Q: How does a binder grip a site where arginines and glutamate crowd around nonpolar side chains and an exposed strand edge? The target is a bacterial plasmid stabilization system protein, and the binder is a nanobody.

Target: MGERRVRWTETARRDLDAIVNSIAEDSVENALAVLERLRERAESLQVAAGRGRVVPELRGLDVLQYREVIEQPWRIVYRIEADHVLVMAVRDGRRELRSLLLERLVRS

Starting nanobody: QVQLVESGGGLVQAGGSLRLSCAASRRSSRPSDMAWFRQAPGKEREFVAKINNKDGSTTYGDSVKGRFTISRDKGKNTVYLQMDSLKPEDTAVYYCAATLLDVEGDSASLYTYWGQGTQVTVSS

Modelled complex:
């Protein structure tokens, strides 16, 4: 059971920043807590990264390399690489995400 | 929050060596990466080196490869920059930087926390 380093794309980093900044408009303390929750949830992927389900919106299009884990209400979308896990997006799970994920992960 | 304090800057003759230190405060989350950047007057901030705190992997800017070595103290959140074979072109303010996330790339915009900088001057 080897550990994989968990890395982030710049776009995923910006997703996290946007979430944190939006919450900080109301509460800096809550924003920092959410930042830590999301960071820890993603970091947990350093082991057993295969536990996340294939992103349903992409599975229906036969795109199977992207998985997700949930830190309610956010979805952390990632891909397992040979020697690391790459976090690709962090998005509010209550929003429609198919077009965004296609644009970011499939067509870019 | 991460607070960073650099030390070790100074005046040195060309061909000489200098060692910079950067300590991250104990009250902070452990940084994922720590890095050195430098800025000469009138120039943009330039990536120098980074080290990952989990596996110790290092990356160097092209202008310093083979001359500079970044290392860490495994028991502390402290990184070092050993600068050998110094040139007048290495004259700059050197900044320590840190991020909590292991983000792909070496751009300064990826780093959230910055030290105050320490001056390195290399005379000819």
């Amino acid at each position: 059971m080897g550990e994989r380093r968990v890395r982030w794309t710049e776009t995923a980093r910006r997703d996290l920043d946007a979430i944190v900044n939006s919450i900080a408009e109301d509460s800096v303390e809550n924003a920092l807590a959410v930042l830590e929750r999301l960071r820890e949830r993603a970091e947990s992927l350093q082991v057993a990264a295969g536990r996340g389900r294939v992103v349903p919106e992409l599975r229906g299009l036969d795109v199977l390399q992207y998985r997700e884990v949930i830190e309610q209400p956010w979805r952390i979308v990632y891909r397992i690489e040979a020697d690391h896990v790459l976090v690709m997006a962090v998005r509010d799970g209550r929003r429609e995400l198919r077009s965004l994920l296609l644009e970011r992960l499939v067509r870019s | 929050q991460v607070q960073l304090v650099e030390s070790g800057g100074g005046l040195v003759q060309a061909g000489g060596s200098l060692r910079l230190s950067c300590a991250a405060s104990r009250r902070s989350s452990r940084p994922s990466d720590m890095a050195w950047f430098r800025q000469a007057p009138g120039k943009e901030r330039e990536f120098v080196a980074k080290i990952n705190n989990k596996d110790g992997s290092t990356t160097y800017g092209d202008s310093v490869k083979g001359r500079f070595t970044i290392s860490r103290d495994k028991g502390k959140n402290t990184v070092y920059l050993q600068m050998d074979s110094l040139k007048p072109e290495d004259t700059a303010v050197y900044y320590c930087a840190a991020t909590l996330l292991d983000v792909e790339g070496d751009s300064a915009s990826l780093y959230t926390y910055w030290g105050q900088g320490t001056q390195v001057t290399v005379s000819s």

A: It has to accommodate charge, shape and backbone hydrogen bonding together. The structures and outcomes here are a model's predictions, plausible but unconfirmed by measurement. Initially, the binder's CDR3 loop pairs with the target's backbone at W8, while CDR2 meets target R5. Numbering runs sequentially along each chain, without an antibody scheme.

Q: The first trial makes S57A in CDR2, with L101G and D102W in CDR3. S57 hydrogen-bonds to target R5, L101 nestles against target W8, R13, L16 and R39, and D102 salt-bridges target R5 and R7. Better or worse?

A: Far worse, by prediction, with no reliable pose. Losing both leucine's bulk and aspartate's charge probably strips away important anchors.

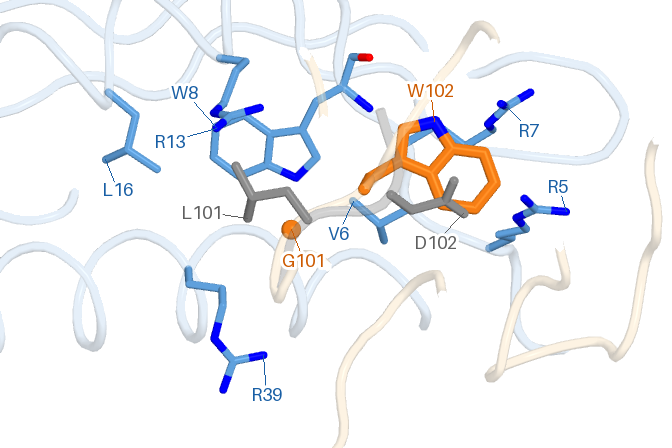
D102W and L101G overlaid on the earlier pose near target R5, R7 and W8, with old side chains gray, new ones orange and target residues blue. Each close-up shows one of several predicted models, with close polar atoms joined by dashes; the discussion ignores those that don't recur across predictions.

Q: D55 salt-bridges target R5, S57 hydrogen-bonds to it, and L110 contacts target E10 and R13. If built, would a D55T, S57R, L110A variant beat the start?

A: It is expected to fall short. Its placement is uncertain, but removing an acid and adding arginine beside target R5 plausibly creates repulsion.

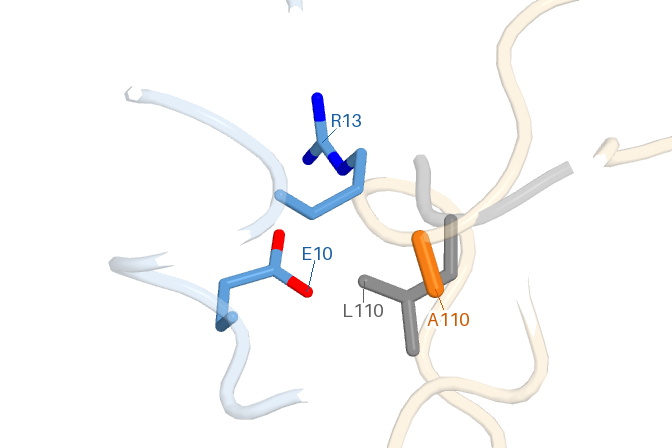
L110A beside target E10 and R13.

Q: Do S29Y, D33R and D102N reinforce the interaction? In CDR1, S29 grazes target E36 and D33 grazes target R5, while D102 holds target R5 and R7.

A: No, the model has it badly undermined, with no convincing pose. Asparagine keeps aspartate's shape without its charge, and binder R33 adds positive charge, so electrostatics may be responsible.

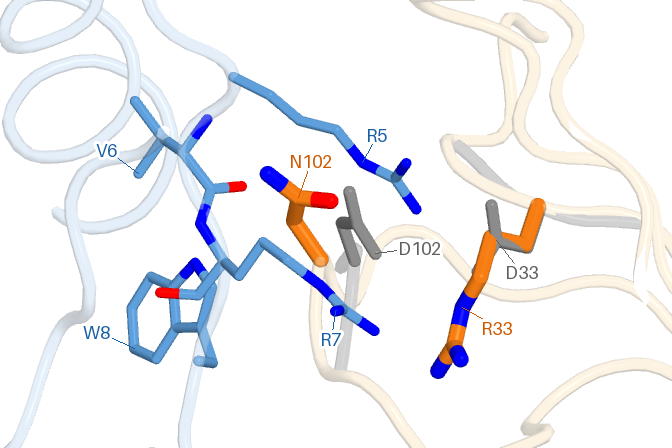
D102N and D33R overlaid on the earlier pose near target R5, R7 and W8.

Q: Is L101W with D102A an upgrade? It replaces the leucine against target W8 and the aspartate pairing with target R5 and R7.

A: It is a large predicted downgrade, again without a dependable pose. Tryptophan may crowd the leucine's space, and alanine cannot balance arginine's charge.

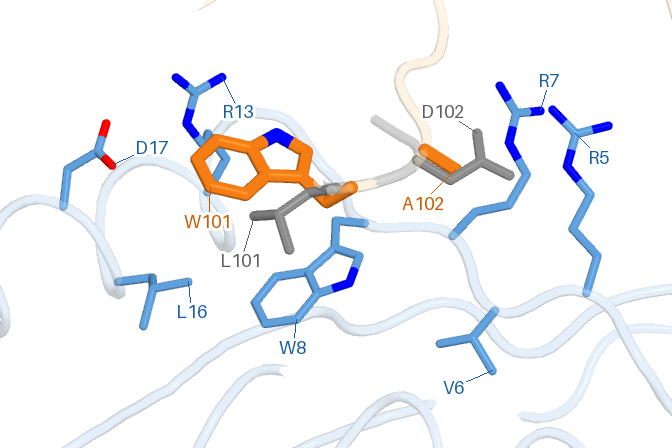
L101W and D102A overlaid on the earlier pose near target R5, R7, W8 and R13.

Q: In CDR3, T99 brushes target R13, E104 lies against target R7 and L86, and S109 skims target E10 and R13. Do T99S, E104I and S109R make the binder stickier?

A: Yes, stickier in the model, and all three carry forward. I104 keeps the packing and the backbone bond to target W8, R109 salt-bridges target E10, and S99 makes no lasting contact. The new charge pair may help, as may a nonpolar neighbor for target L86.

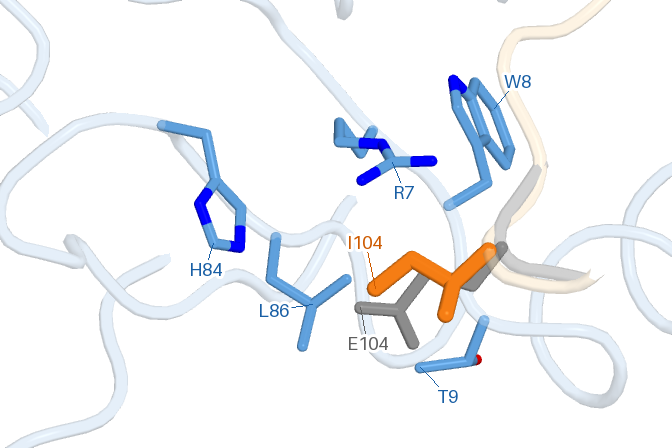
E104I beside target R7, W8 and L86.

Q: D55S and I104D change the acid at target R5 and the isoleucine against target R7 and L86. Better or worse than the best design so far?

A: Predicted binding is worse. D104 gains a salt bridge to target R7, but S55 hardly reaches target R5, and binder V103 loses its packing against target W8. The gain apparently fails to cover the losses.

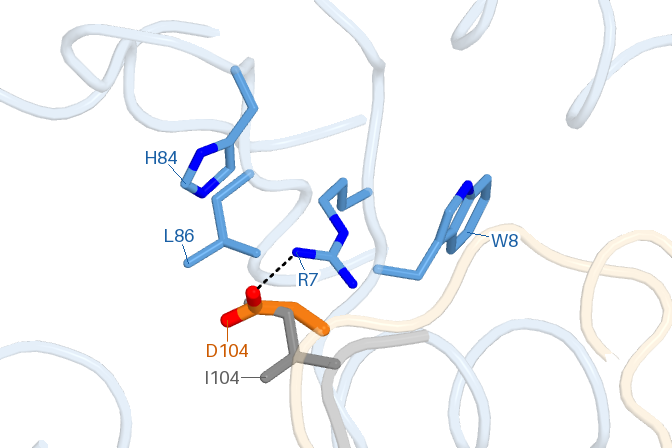
I104D beside target R7, W8 and L86.

Q: Y111 has no stable target contact, and T112 now only brushes target R13. Would a Y111F, T112D variant come out ahead?

A: Most likely yes, the model suggests, and both mutations stay. D112 salt-bridges target R13, while F111 still has no steady partner. Elsewhere, binder S29 gains a hydrogen bond to target R39. The new charge pair is the likeliest explanation, though it is not isolated.

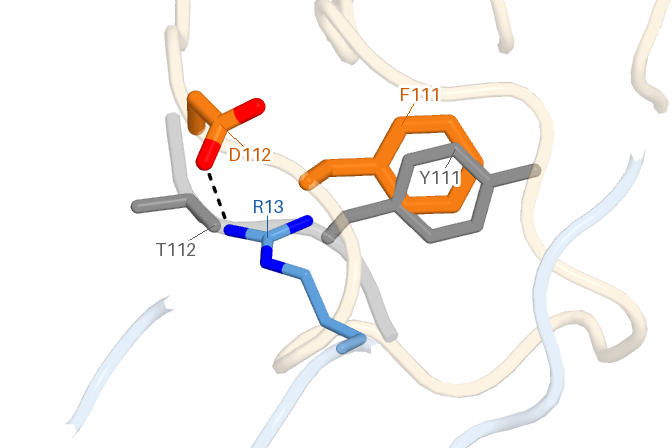
T112D and Y111F with target R13.

Q: Is the interaction reinforced by D102E and I104V? D102 pairs with target R5 and R7, and I104 rests on target R7 and L86.

A: No, it is predicted to be severely undermined. E102 keeps the salt bridge to target R5 but loses that to R7, while V104 retains isoleucine's partners. The longer acid may misplace its charge, and valine's smaller surface could also cost something.

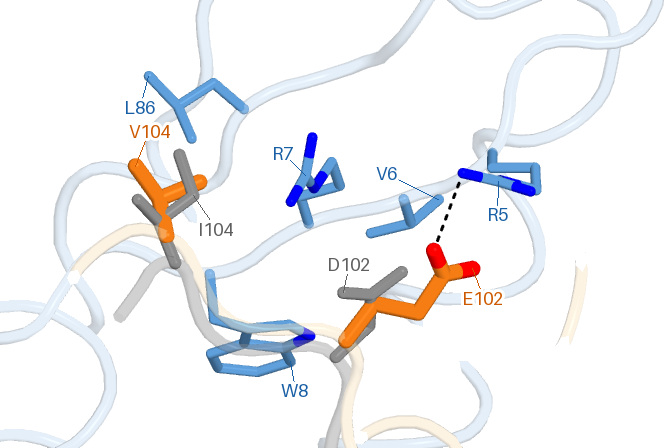
D102E and I104V near target R5, R7, W8 and L86.

Q: I104E and D112T restore starting residues, replacing the isoleucine on target R7 and L86 and the acid at target R13. An upgrade?

A: A steep downgrade in computed binding. E104 keeps the same neighbors, but T112 offers target R13 only a hydrogen bond. This suggests that isoleucine, aspartate or both contribute to the earlier gains.

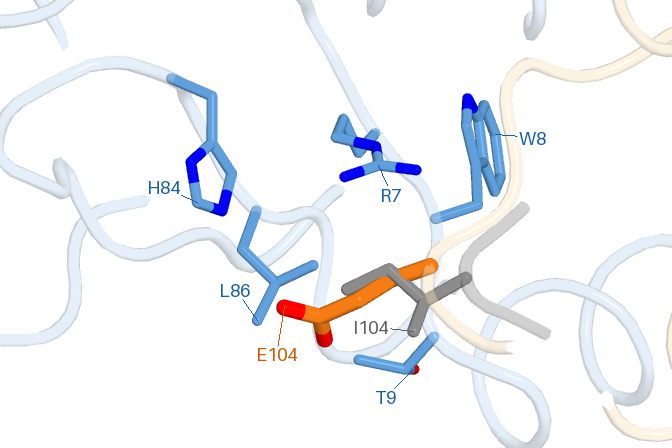
I104E beside target R7, W8 and L86.

Q: S29 hydrogen-bonds to target E36 and R39, and S99 just grazes target R13. Is the binder stickier with S29T and S99R?

A: Predicted stickiness is about unchanged, and neither is kept. T29 loses those hydrogen bonds, and R99 sits near the like-charged target R7. The contacts don't explain why this costs so little.

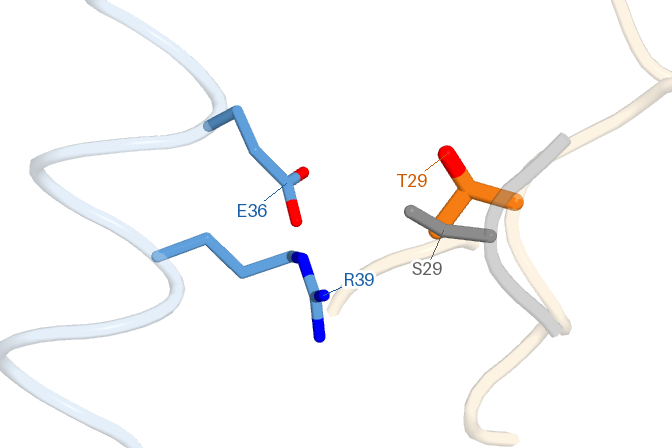
S29T beside target E36 and R39.

Q: I104 packs against target R7 and L86, G105 skims target E10, and D112 pairs with target R13. Would I104V, G105T and D112A bind better or worse?

A: Far worse, according to the model. V104 no longer packs against target L86, and neither T105 nor A112 holds a steady contact. Lost packing and the missing salt bridge probably add up.

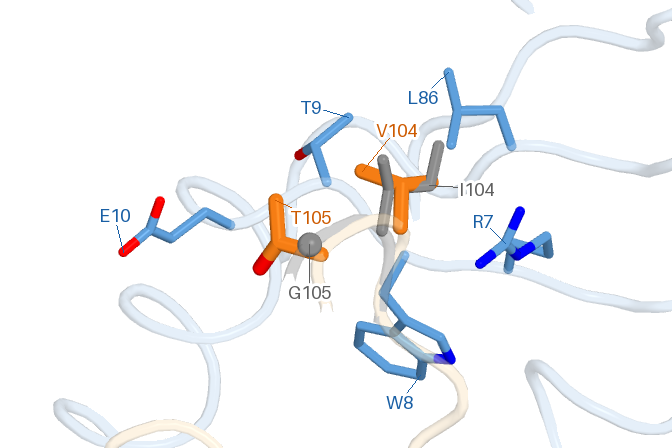
I104V and G105T near target R7, E10 and L86.

Q: K54 salt-bridges target E3 and hydrogen-bonds to target Q46, while L100 scarcely meets target R39. Would a K54Q, L100Y variant beat the best design so far?

A: Probably not; it is predicted to fall short. Q54 keeps the hydrogen bond, and Y100 reaches target L35. That packing may not repay the lost charge pair.

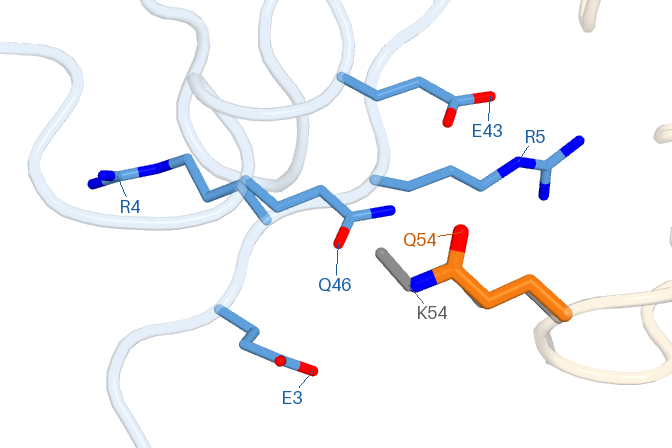
K54Q near target E3, E43 and Q46.

Q: Do L101M and D112W reinforce the interaction? L101 currently sits against target W8, R13 and R39, and D112 salt-bridges target R13.

A: No, they are expected to undermine it greatly. M101 touches target W8, L16 and R39, and W112 lies on target R13 and L35. Bulk seems a poor substitute for the salt bridge, and flexible methionine may fit less snugly.

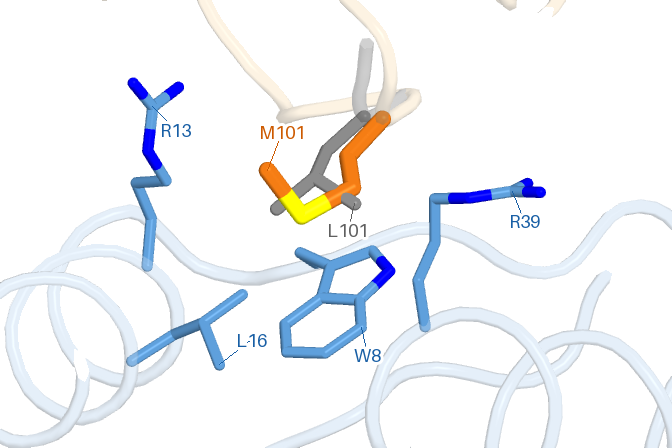
L101M among target W8, R13, L16 and R39.

Q: V103 packs against target W8, E10 and R13, and G105 lightly touches target E10. Is V103Y with G105S an upgrade?

A: Yes, a predicted upgrade, and both carry forward. Y103 packs against target W8 and R13, hydrogen-bonds to that arginine, and makes a backbone hydrogen bond to target R7. S105 remains peripheral, so tyrosine's combination of ring and hydroxyl is the more plausible contributor.

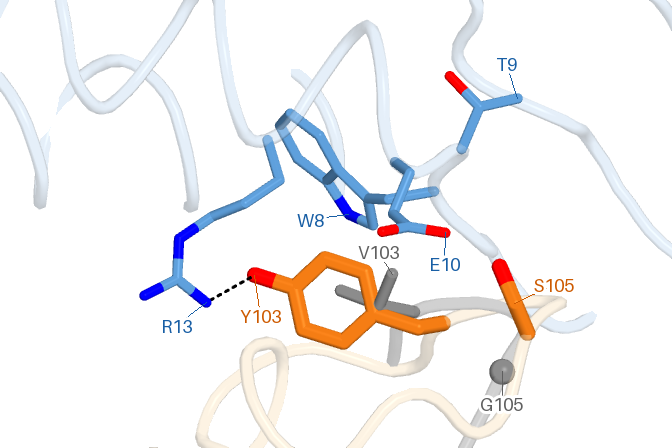
V103Y and G105S near target W8, E10 and R13.

Q: Would Y103K and L110F make it stickier? Y103 lies on target W8 and R13, and L110 on target E10 and R13.

A: No, far less sticky in the prediction, which settles on no trustworthy pose. Lysine may repel target R13, and phenylalanine may not fit the leucine's space.

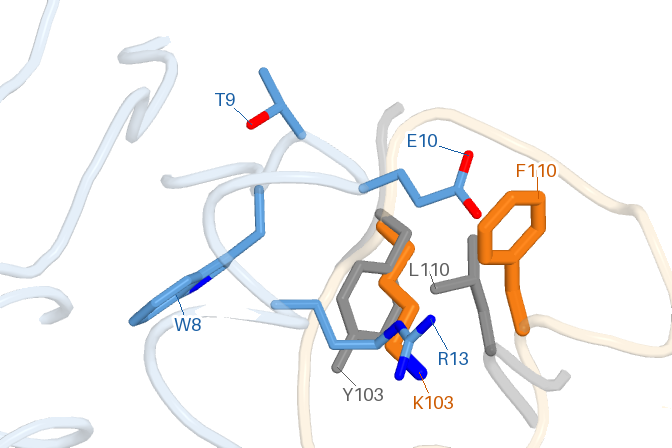
Y103K and L110F near target W8, E10 and R13.

Q: K54 now only grazes target Q46, while L101 rests on target W8 and R39. Better or worse with K54G and L101V?

A: Computed binding is far worse. G54 has no steady partner, V101 keeps only target W8, and binder Y103 loses its packing on that tryptophan. Valine may be too short to support this cluster, and glycine could loosen CDR2.

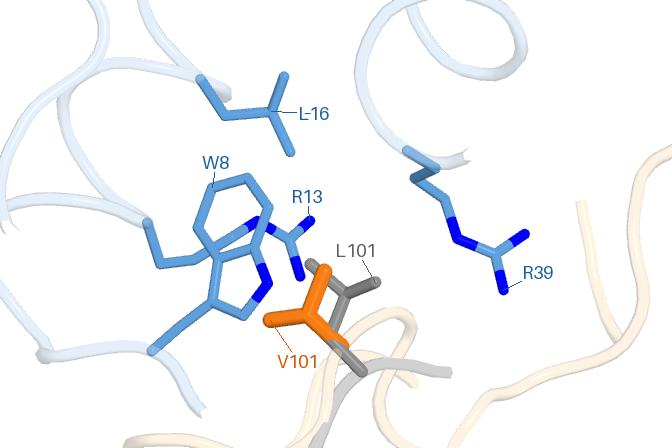
L101V among target W8, R13, L16 and R39.

Q: N52 and D55 both pack against target R5, with D55 also forming a salt bridge. If built, would an N52E, D55E variant win?

A: It is expected to fall far short. E52 gains a salt bridge to target R5, but E55 disengages and binder S57 loses its hydrogen bond. Longer side chains seem to disrupt the arrangement around this arginine.

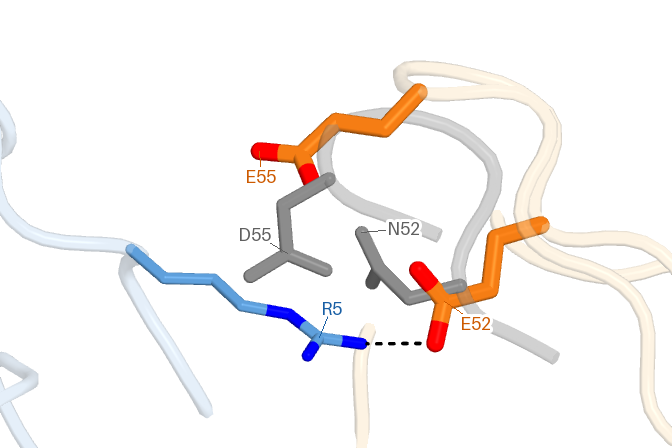
N52E and D55E around target R5.

Q: D55 and S57 hold target R5, and Y103 hydrogen-bonds to target R13. Do D55E, S57G and Y103F reinforce the interaction?

A: No, the model sees it undermined. E55 keeps the salt bridge this time and F103 keeps the packing, but the hydrogen bonds from the serine and tyrosine side chains vanish. Either hydroxyl, or both, may matter.

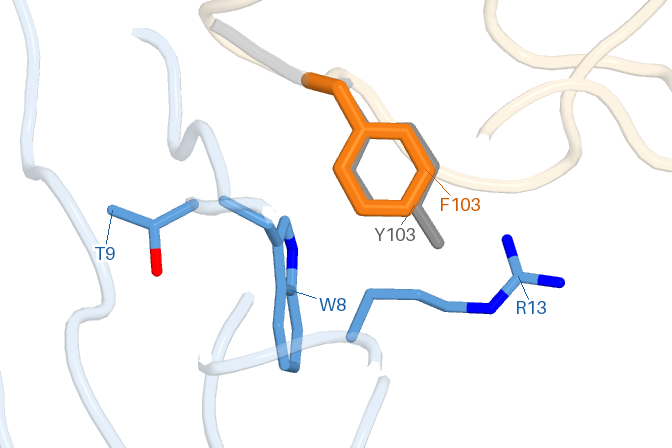
Y103F beside target W8, T9 and R13.

Q: Y103 rests on target W8 and R13, S105 brushes target E10, and S107 hydrogen-bonds to that glutamate. Is the binder stickier with Y103W, S105I and S107M?

A: It is predicted to be much less sticky, and its pose is unresolved. Larger side chains lacking hydroxyls may crowd the loop and forfeit hydrogen bonds.

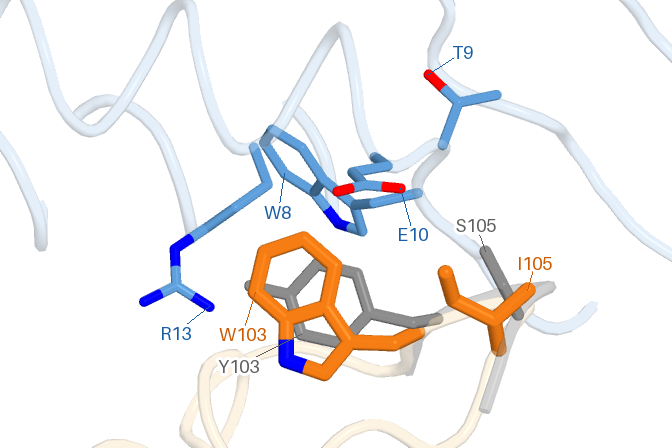
Y103W and S105I near target W8, E10 and R13.

Q: Which design comes out best overall?

A: The one carrying T99S, V103Y, E104I, G105S, S109R, Y111F and T112D. It is predicted to bind far better than the start, with a confidently modelled interface.

Its sequence: QVQLVESGGGLVQAGGSLRLSCAASRRSSRPSDMAWFRQAPGKEREFVAKINNKDGSTTYGDSVKGRFTISRDKGKNTVYLQMDSLKPEDTAVYYCAASLLDYISDSARLFDYWGQGTQVTVSS

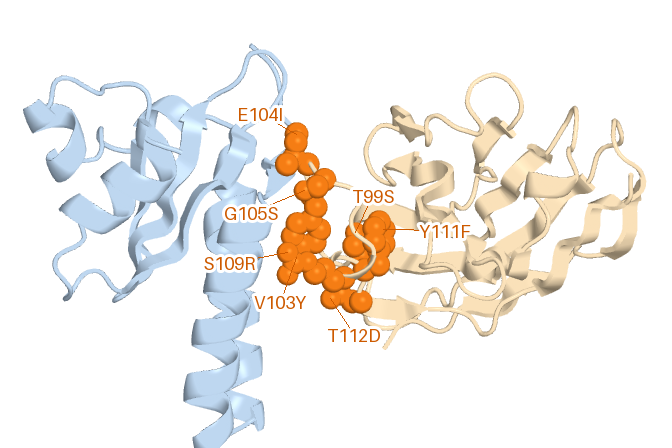
The final complex, with the target pale blue, the binder pale orange and side chains that differ from the start as orange spheres.

Q: What does this target want from a binder?

A: The predictions favor a CDR3 that pairs with the backbone of target W8 through binder positions 102 and 104. They favor short acids facing arginines: D102 at target R5 and R7, D112 at target R13, and D55 at target R5, supported by binder N52 and S57. Binder R109 complements target E10. For packing, they favor leucine at binder positions 101 and 110, isoleucine at 104, and tyrosine at 103, which also hydrogen-bonds to target R13.

Because the mutations come in groups, each preference is an inference. Still, the predictions argue against neutralizing those acids, lengthening side chains at binder positions 52, 55 or 102, reshaping L101, or trading well-placed polar contacts for bulk.